Side-chain replacements in a minibinder against a GST N-terminal domain-containing protein

The target is a GST N-terminal domain-containing protein, with this sequence: MFVKALRVGLGQLIIFIDFITRPRKQQRPVAAQTQVEQAAKGLTLYQFHACPFCVKTRRTLRRLNVPVALRDAKNNEQDRQTLLEQGGKIKVPCLRIEENGQTTWMYESKVIIEYLDKRFAAA

The starting minibinder has this sequence: GYYYYLLILVVVRYVYYVKKIIDNDDDEFMEELREALGIDDDDENEEAEEKVFYYLFYRAFVDAVRLLA

Here is the predicted structure of the unmutated complex.
Amino acid sequence: MFVKALRVGLGQLIIFIDFITRPRKQQRPVAAQTQVEQAAKGLTLYQFHACPFCVKTRRTLRRLNVPVALRDAKNNEQDRQTLLEQGGKIKVPCLRIEENGQTTWMYESKVIIEYLDKRFAAA
Amino acid sequence: GYYYYLLILVVVRYVYYVKKIIDNDDDEFMEELREALGIDDDDENEEAEEKVFYYLFYRAFVDAVRLLA
């Protein structure tokens, strides 16, 4: 009982810290931001809400101002099964990339953040 | 009392370590975390998420005890 409450409280504190220290969004000309938003339609992030590595990844998306769809792989059974069956393992964060008729499942927050920075930081 | 100050310091240090992760600016701490938890990469299943929470709490608690000594 107390161990579960501690678990939940520690996770909620991470979410609270993230909320009050949110990074500022990158600003782009309207035409460039429209292109980013179109590119983002092919991107989906499978994540746990309170996982620090997922929080880190979501903070990068906010900073880069890339509106990527989020899926809850912890509590949504369908999203969790999709991640397992199509991605190969229930580990988060995982970025699903759908481009040019191909789907890539990218794991590891470090790899995902490097990809997002390379693709969107200069956009 | 002592326990009141201990609680405050634990929270302060927990925030400190959480910020090290979510700001993505301390590669040395990230390597420590991987080594301590036996994880090979920066992704987590549900059980590994819990281990991260407790490791950060543990580090915060140790710091708080040392600061009150």

All structures and binding effects described here are computed, not measured.

Carrying I22M/L33P/Y54F, the binder is predicted to bind far worse than the starting design. Originally, binder Ile22 lies against target Val55 and Arg59, binder Leu33 against target Phe53, and binder Tyr54 against target Leu6, Arg7 and Leu10. The variant cannot be placed reliably, so its contacts are unknown. Proline lacks the backbone NH that a helix needs, making Pro33 in the binder's second helix a plausible but unproven cause.

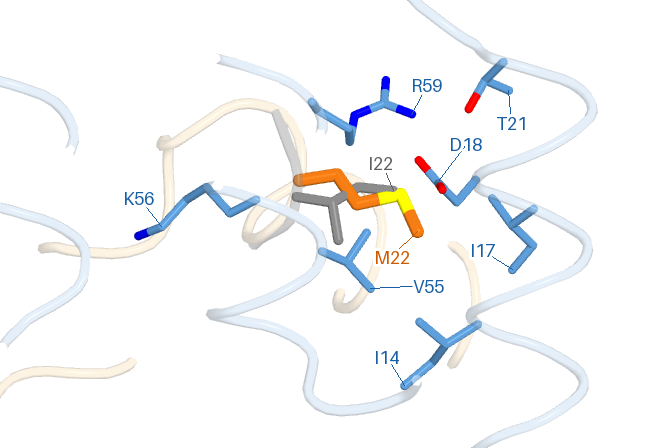
I22M near target Ile17, Val55 and Arg59, with the old side chain in gray, the new one in orange and target residues in blue. In every panel, a dashed line is a polar contact in that particular model; the text follows the consensus of the predictions, so the two can differ.

After D42Y/E44R/E49K/F57R, the binder is expected to hold the target far more loosely than the running best, still the starting design. Again no dependable pose emerges. Binder Glu49 previously forms a salt bridge with target Lys74, which a lysine would probably repel, and binder Phe57 covers the greasy target Leu10, a poor partner for a charge. Two acids in the binder's loop are lost as well, so the blame cannot be apportioned.

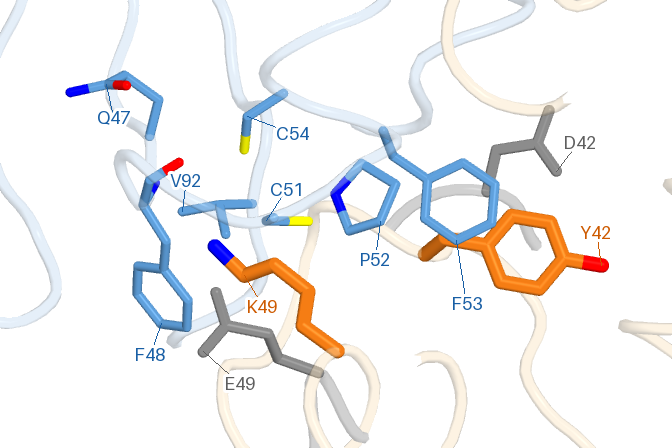
D42Y and E49K near target Phe48, Cys51 and Phe53, with the variant laid onto the earlier design's pose.

For I22Y/E50W, the predicted binding is weaker than that of the running best. Binder Tyr22 reaches more of the target helices and hydrogen-bonds to the backbone of target Ile14, but the bond from the binder's backbone to target Arg59 disappears. Binder Trp50 meets target Arg7, as the glutamate did, without a complementary charge. Binder Lys19 also leaves target Ile17, so the bulky rings may disturb the fit.

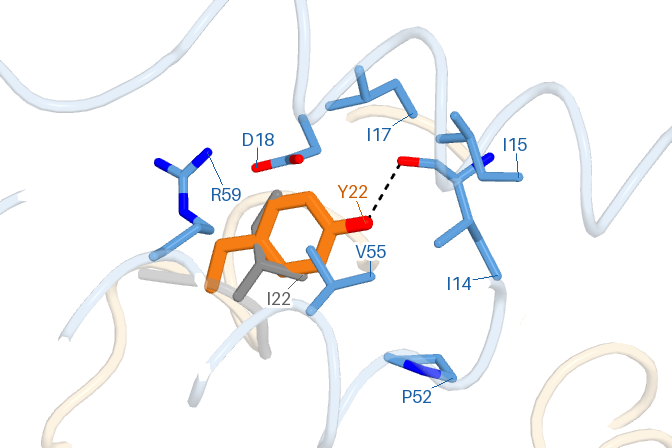
I22Y among target Ile14, Ile17, Asp18, Val55 and Arg59.

Introduced into this binder, D42E/F53Y is a predicted improvement. Binder Tyr53 keeps the phenylalanine's contacts with target Leu10, Gly11, Ile14, Ala50 and Pro52, reaches target Arg7, and hydrogen-bonds to the backbone of target Ala50. Binder Glu42 makes no lasting contact in this model, whereas the aspartate touched target Phe53 and Ser109. The added hydroxyl is the likelier source of the gain, though it is not tested alone. Both replacements are carried forward.

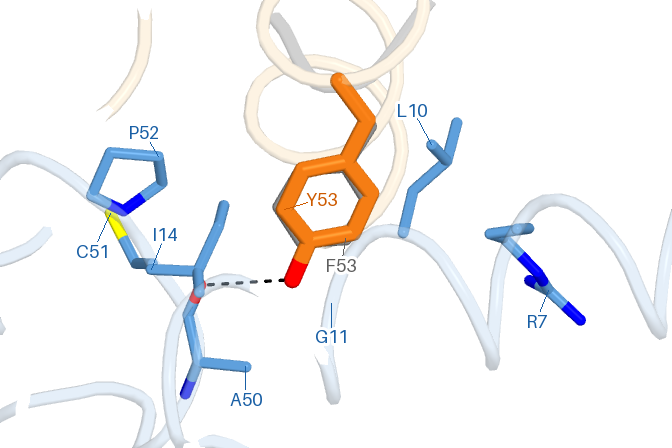
F53Y beside target Arg7, Leu10, Ile14, Ala50 and Pro52.

The set I21V/D43E/E44A/Y54F is predicted to outperform the running best by a wide margin. Where binder Asp43 had no stable partner, the longer Glu43 forms a salt bridge with target Lys89 and lies along target Lys91, Tyr107 and Glu108. Binder Glu44 only grazed the target, but Ala44 meets target Phe53 and makes a backbone hydrogen bond with target Val92. Binder Glu42 gains a similar bond with target Ser109, suggesting that the whole loop seats better.

Meanwhile, binder Val21 keeps target Pro52 but loses target Phe53, and binder Phe54 covers target Leu6, Arg7 and Leu10. All four replacements are kept, so Y54F alone is unlikely to explain the first trial.

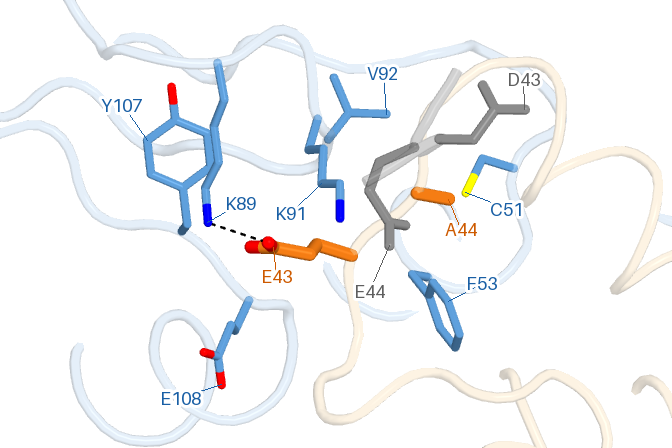
D43E and E44A near target Phe53, Lys89, Val92 and Glu108, with the old binder laid onto the new pose.

With I22Q/E43I, the modelled binding is greatly impaired relative to the running best. Binder Gln22 retains its contacts and adds a hydrogen bond to the backbone of target Ile14, but puts a polar group beside target Val55. Binder Ile43 gives up the salt bridge to target Lys89 and moves to target Phe48, Cys51 and Phe53, bonding to the target Val92 backbone as binder Ala44 did. The loop appears to slip out of register, which may be the larger cost.

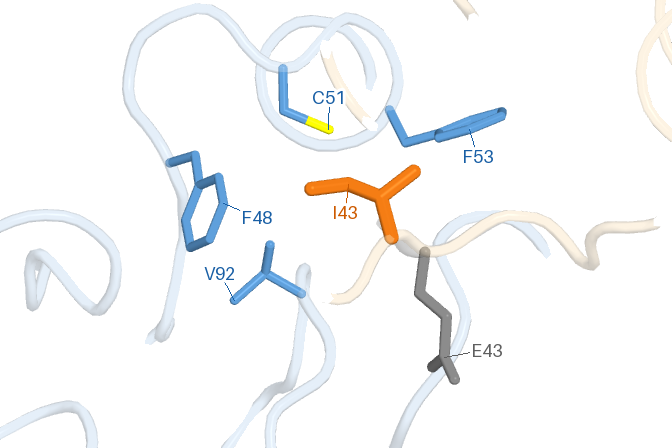
E43I near target Phe48, Cys51, Phe53 and Val92, with the old binder laid onto the new pose.

After L33M/D41G/N45D, the binder is expected to grip more tightly than the running best. Binder Met33 takes over the leucine's contact with target Phe53, and binder Asp45, like the asparagine, only brushes target Phe48, Ile90 and Lys91. Binder Gly41 removes a negative charge close to target Glu108, while binder Glu42 gains contact with target Lys110. Relief of repulsion is a reasonable explanation, though not an isolated one. This variant becomes the running best.

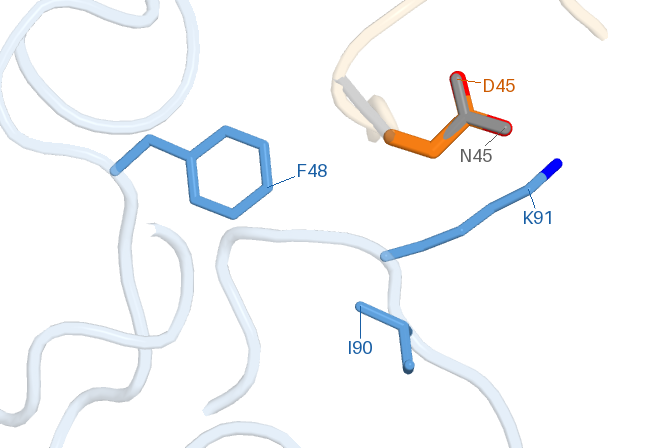
N45D near target Phe48, Ile90 and Lys91.

For E43A/A44G/D45A/F54K, the prediction is much weaker binding than the running best. Binder Ala43 cannot reach target Lys89, and binder Gly44 keeps the backbone bond to target Val92 but loses target Phe53. Binder Ala45 remains peripheral. Binder Lys54 abandons the patch of target Leu6, Arg7 and Leu10, probably because its charge suits neither leucine nor arginine. Any of these losses could contribute.

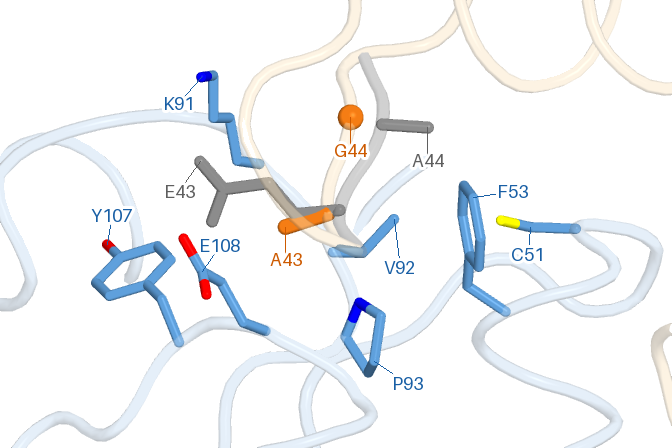
E43A and A44G near target Phe53, Lys91, Val92 and Glu108.

Introduced together, M30Y/E42L/E43P is a large predicted setback. In the running best, binder Glu42 now forms a salt bridge with target Lys56, hydrogen-bonds to target Ser109 and Lys110, and touches target Phe53. Leucine loses all of this and merely skims target Glu108. Binder Pro43 drops the salt bridge to target Lys89, and binder Tyr30 keeps target Phe53 but loses target Lys56. Stripping the loop's polar anchors probably accounts for much of the damage.

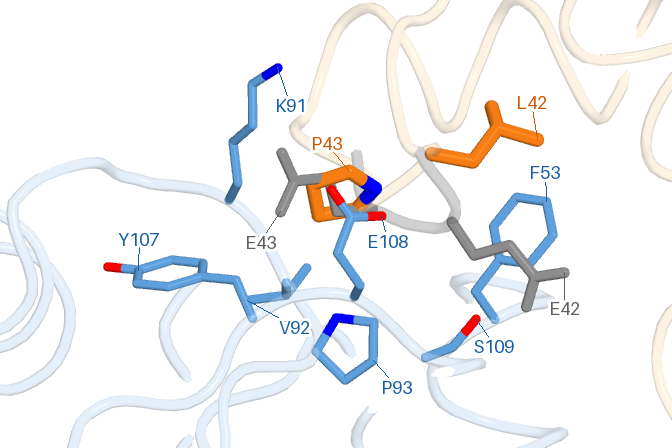
E42L and E43P near target Phe53, Lys91, Glu108 and Ser109.

The set V18I/D23E/A44K/E50H falls far short of the running best in predicted binding. Binder Ile18 adds target Leu13, binder Glu23 preserves the salt bridge with target Arg59, and binder His50 stays against target Arg7. Binder Lys44 keeps its backbone bond and adds target Cys51, although it brings a charge to a largely nonpolar spot. Binder Tyr14 and Lys19 lose some helix contacts, but the contacts do not clearly explain so large a drop.

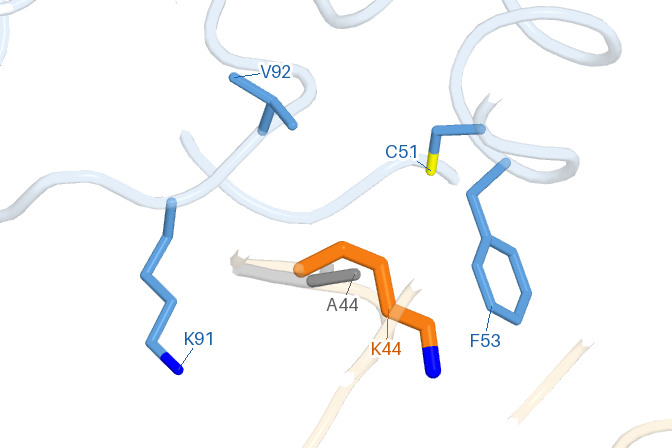
A44K beside target Cys51, Phe53, Lys91 and Val92.

Carrying E42K/A44I/E46D, the binder is predicted to be severely impaired relative to the running best. Binder Lys42 still bonds to target Ser109 through its backbone, but loses the salt bridge with target Lys56 and sits near the like charge of target Lys110. Binder Ile44 adds target Cys51, and binder Asp46 exchanges contact with target Lys74 for a salt bridge to target Arg80. The charge reversal between two target lysines is the most evident liability.

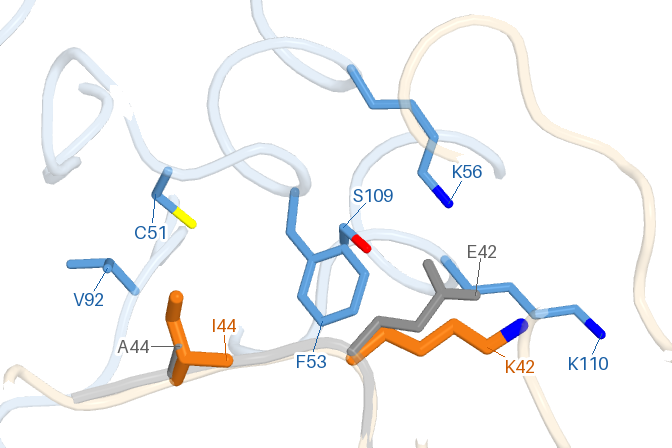
E42K and A44I near target Cys51, Phe53, Lys56, Ser109 and Lys110.

After V15A/A44V, the binder is expected to hold on about as tightly as the running best, which stays in place. Binder Ala15 still touches target Ile17, and binder Val44 preserves both the contact with target Phe53 and the backbone bond to target Val92. Small nonpolar side chains appear sufficient at both positions.

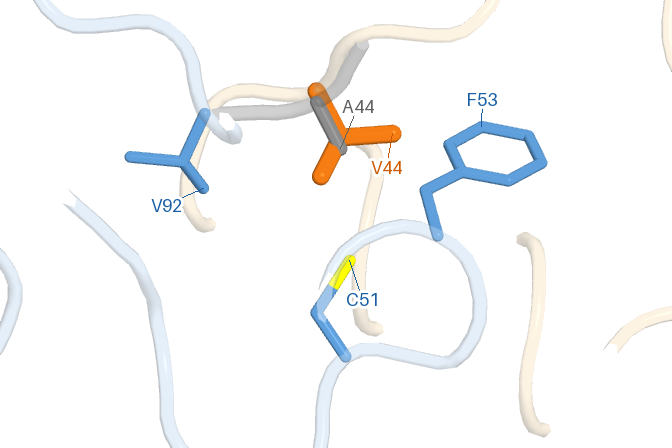
A44V beside target Cys51, Phe53 and Val92.

For D23E/V65A, the predicted binding is essentially unchanged, and neither replacement is kept. Binder position 65 has no regular target contact with either side chain. Binder Glu23 loses the aspartate's salt bridge to target Arg59, while binder Lys19 moves away from that arginine and from target Ile17 and Thr21. Either the bridge is worth little or reduced repulsion offsets its loss.

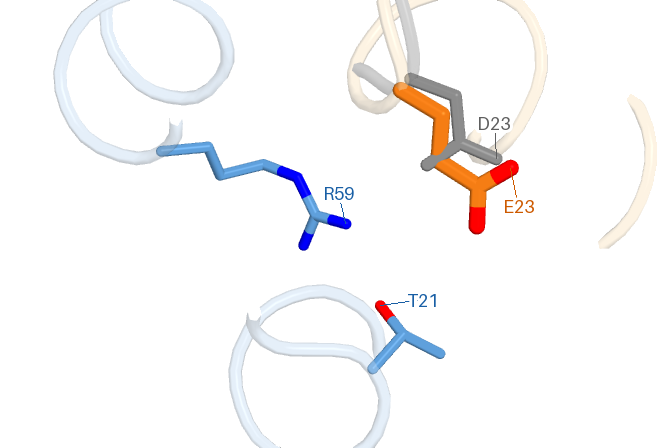
D23E near target Thr21 and Arg59.

Introduced into the running best, N24D/E42I is a major setback for predicted binding. Binder Asp24 loses the asparagine's hydrogen bond to target Lys56, despite its complementary charge. Binder Ile42 keeps target Phe53 and the backbone bonds to target Ser109, but cannot form the salt bridge. Both replacements thus withdraw from target Lys56, and a new salt bridge from binder Asp27 to target Lys110 apparently does not compensate.

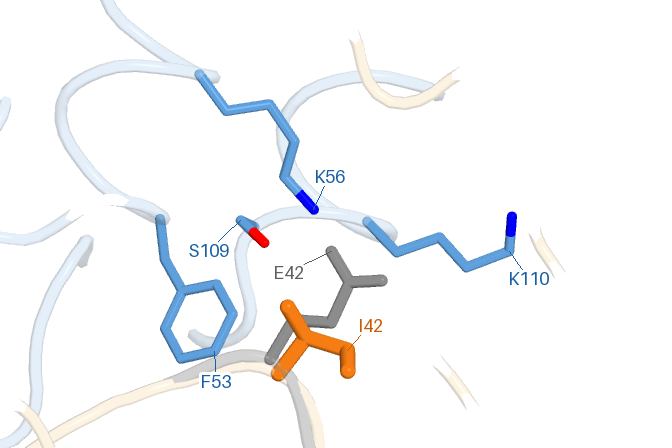
E42I among target Phe53, Lys56, Ser109 and Lys110.

The set V18A/E43F/F57M roughly matches the running best in predicted binding and is not adopted. Binder Ala18 largely withdraws from target Ile14 and Ile17, while binder Met57 still covers target Leu6 and Leu10. Binder Phe43 loses the salt bridge but spreads across target Lys89, Lys91, Val92, Tyr107 and Glu108. That bridge is therefore dispensable here, perhaps because the ring supplies broad contact and removes a like charge beside target Glu108.

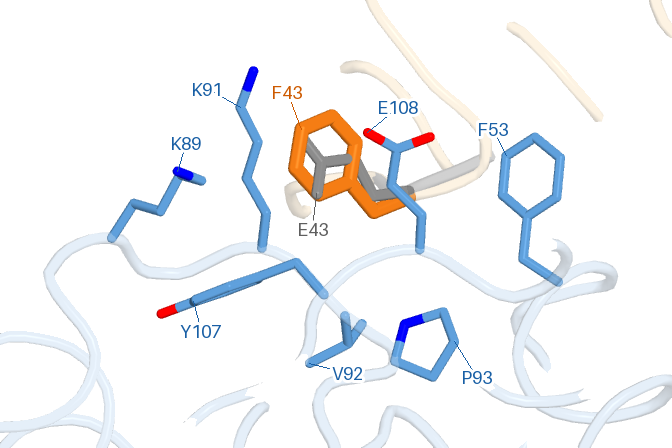
E43F against target Lys89, Lys91, Val92, Tyr107 and Glu108.

With K19R/E49D, the modelled binding is impaired relative to the running best. Binder Arg19 repeats the lysine's contacts with target Ile17 and Thr21, still near the positive target Arg59. The shorter binder Asp49 keeps the salt bridge to target Lys74, but loses target Phe48 and the hydrogen bond to the target Cys51 backbone. This suggests that reach matters here as well as charge.

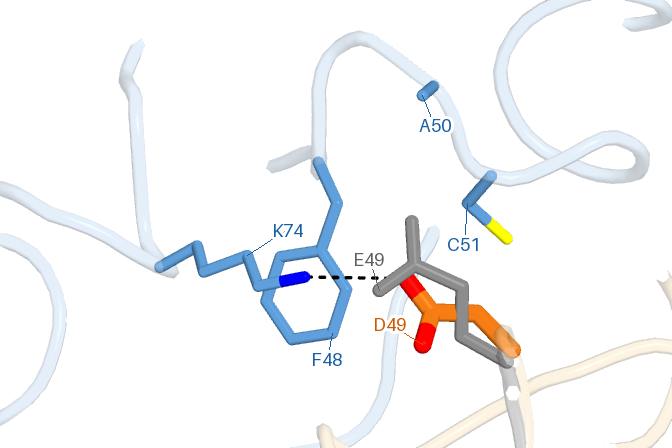
E49D near target Phe48, Cys51 and Lys74.

The best design overall carries I21V/L33M/D41G/D42E/D43E/E44A/N45D/F53Y/Y54F and is predicted to bind far better than the start, with a confidently modelled interface. Its sequence is: GYYYYLLILVVVRYVYYVKKVIDNDDDEFMEEMREALGIDGEEADEEAEEKVYFYLFYRAFVDAVRLLA

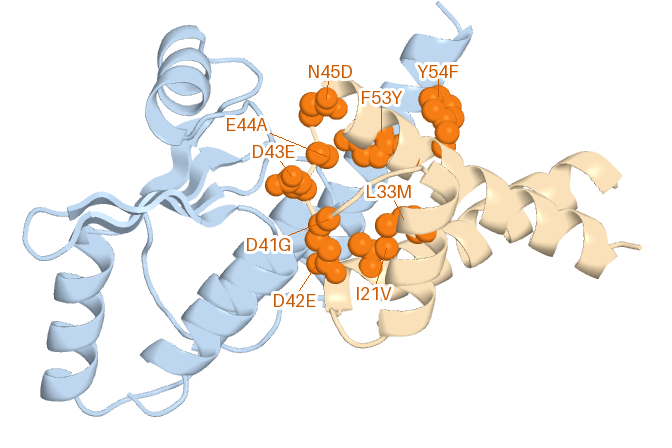
The whole final complex, with the target in pale blue, the binder in pale orange and side chains that differ from the start as orange spheres.

Against the target's nonpolar Leu6, Leu10, Ile14 and Ile17, the predictions favor hydrophobic cover from binder Tyr14, Tyr53, Phe54 and a phenylalanine or methionine at 57, with binder Tyr53 also bonding to the target Ala50 backbone. They favor keeping binder Ile22 by target Val55, and methionines at binder 30 and 33 over target Phe53.

In the binder's loop, they favor no negative charge at 41, glutamate at 42 for target Lys56 and Ser109, glutamate or phenylalanine at 43, and alanine or valine at 44, whose backbone pairs with target Val92. Outside this stretch, they favor binder Asn24 for target Lys56 and a full-length Glu49 for target Cys51 and Lys74.

Since replacements are always tested in groups, each preference is an inference. The predictions argue against positive charges at binder 42, 44, 49 or 54, nonpolar substitutes for binder Glu42, a shortened binder Glu49, and proline in the binder's second helix.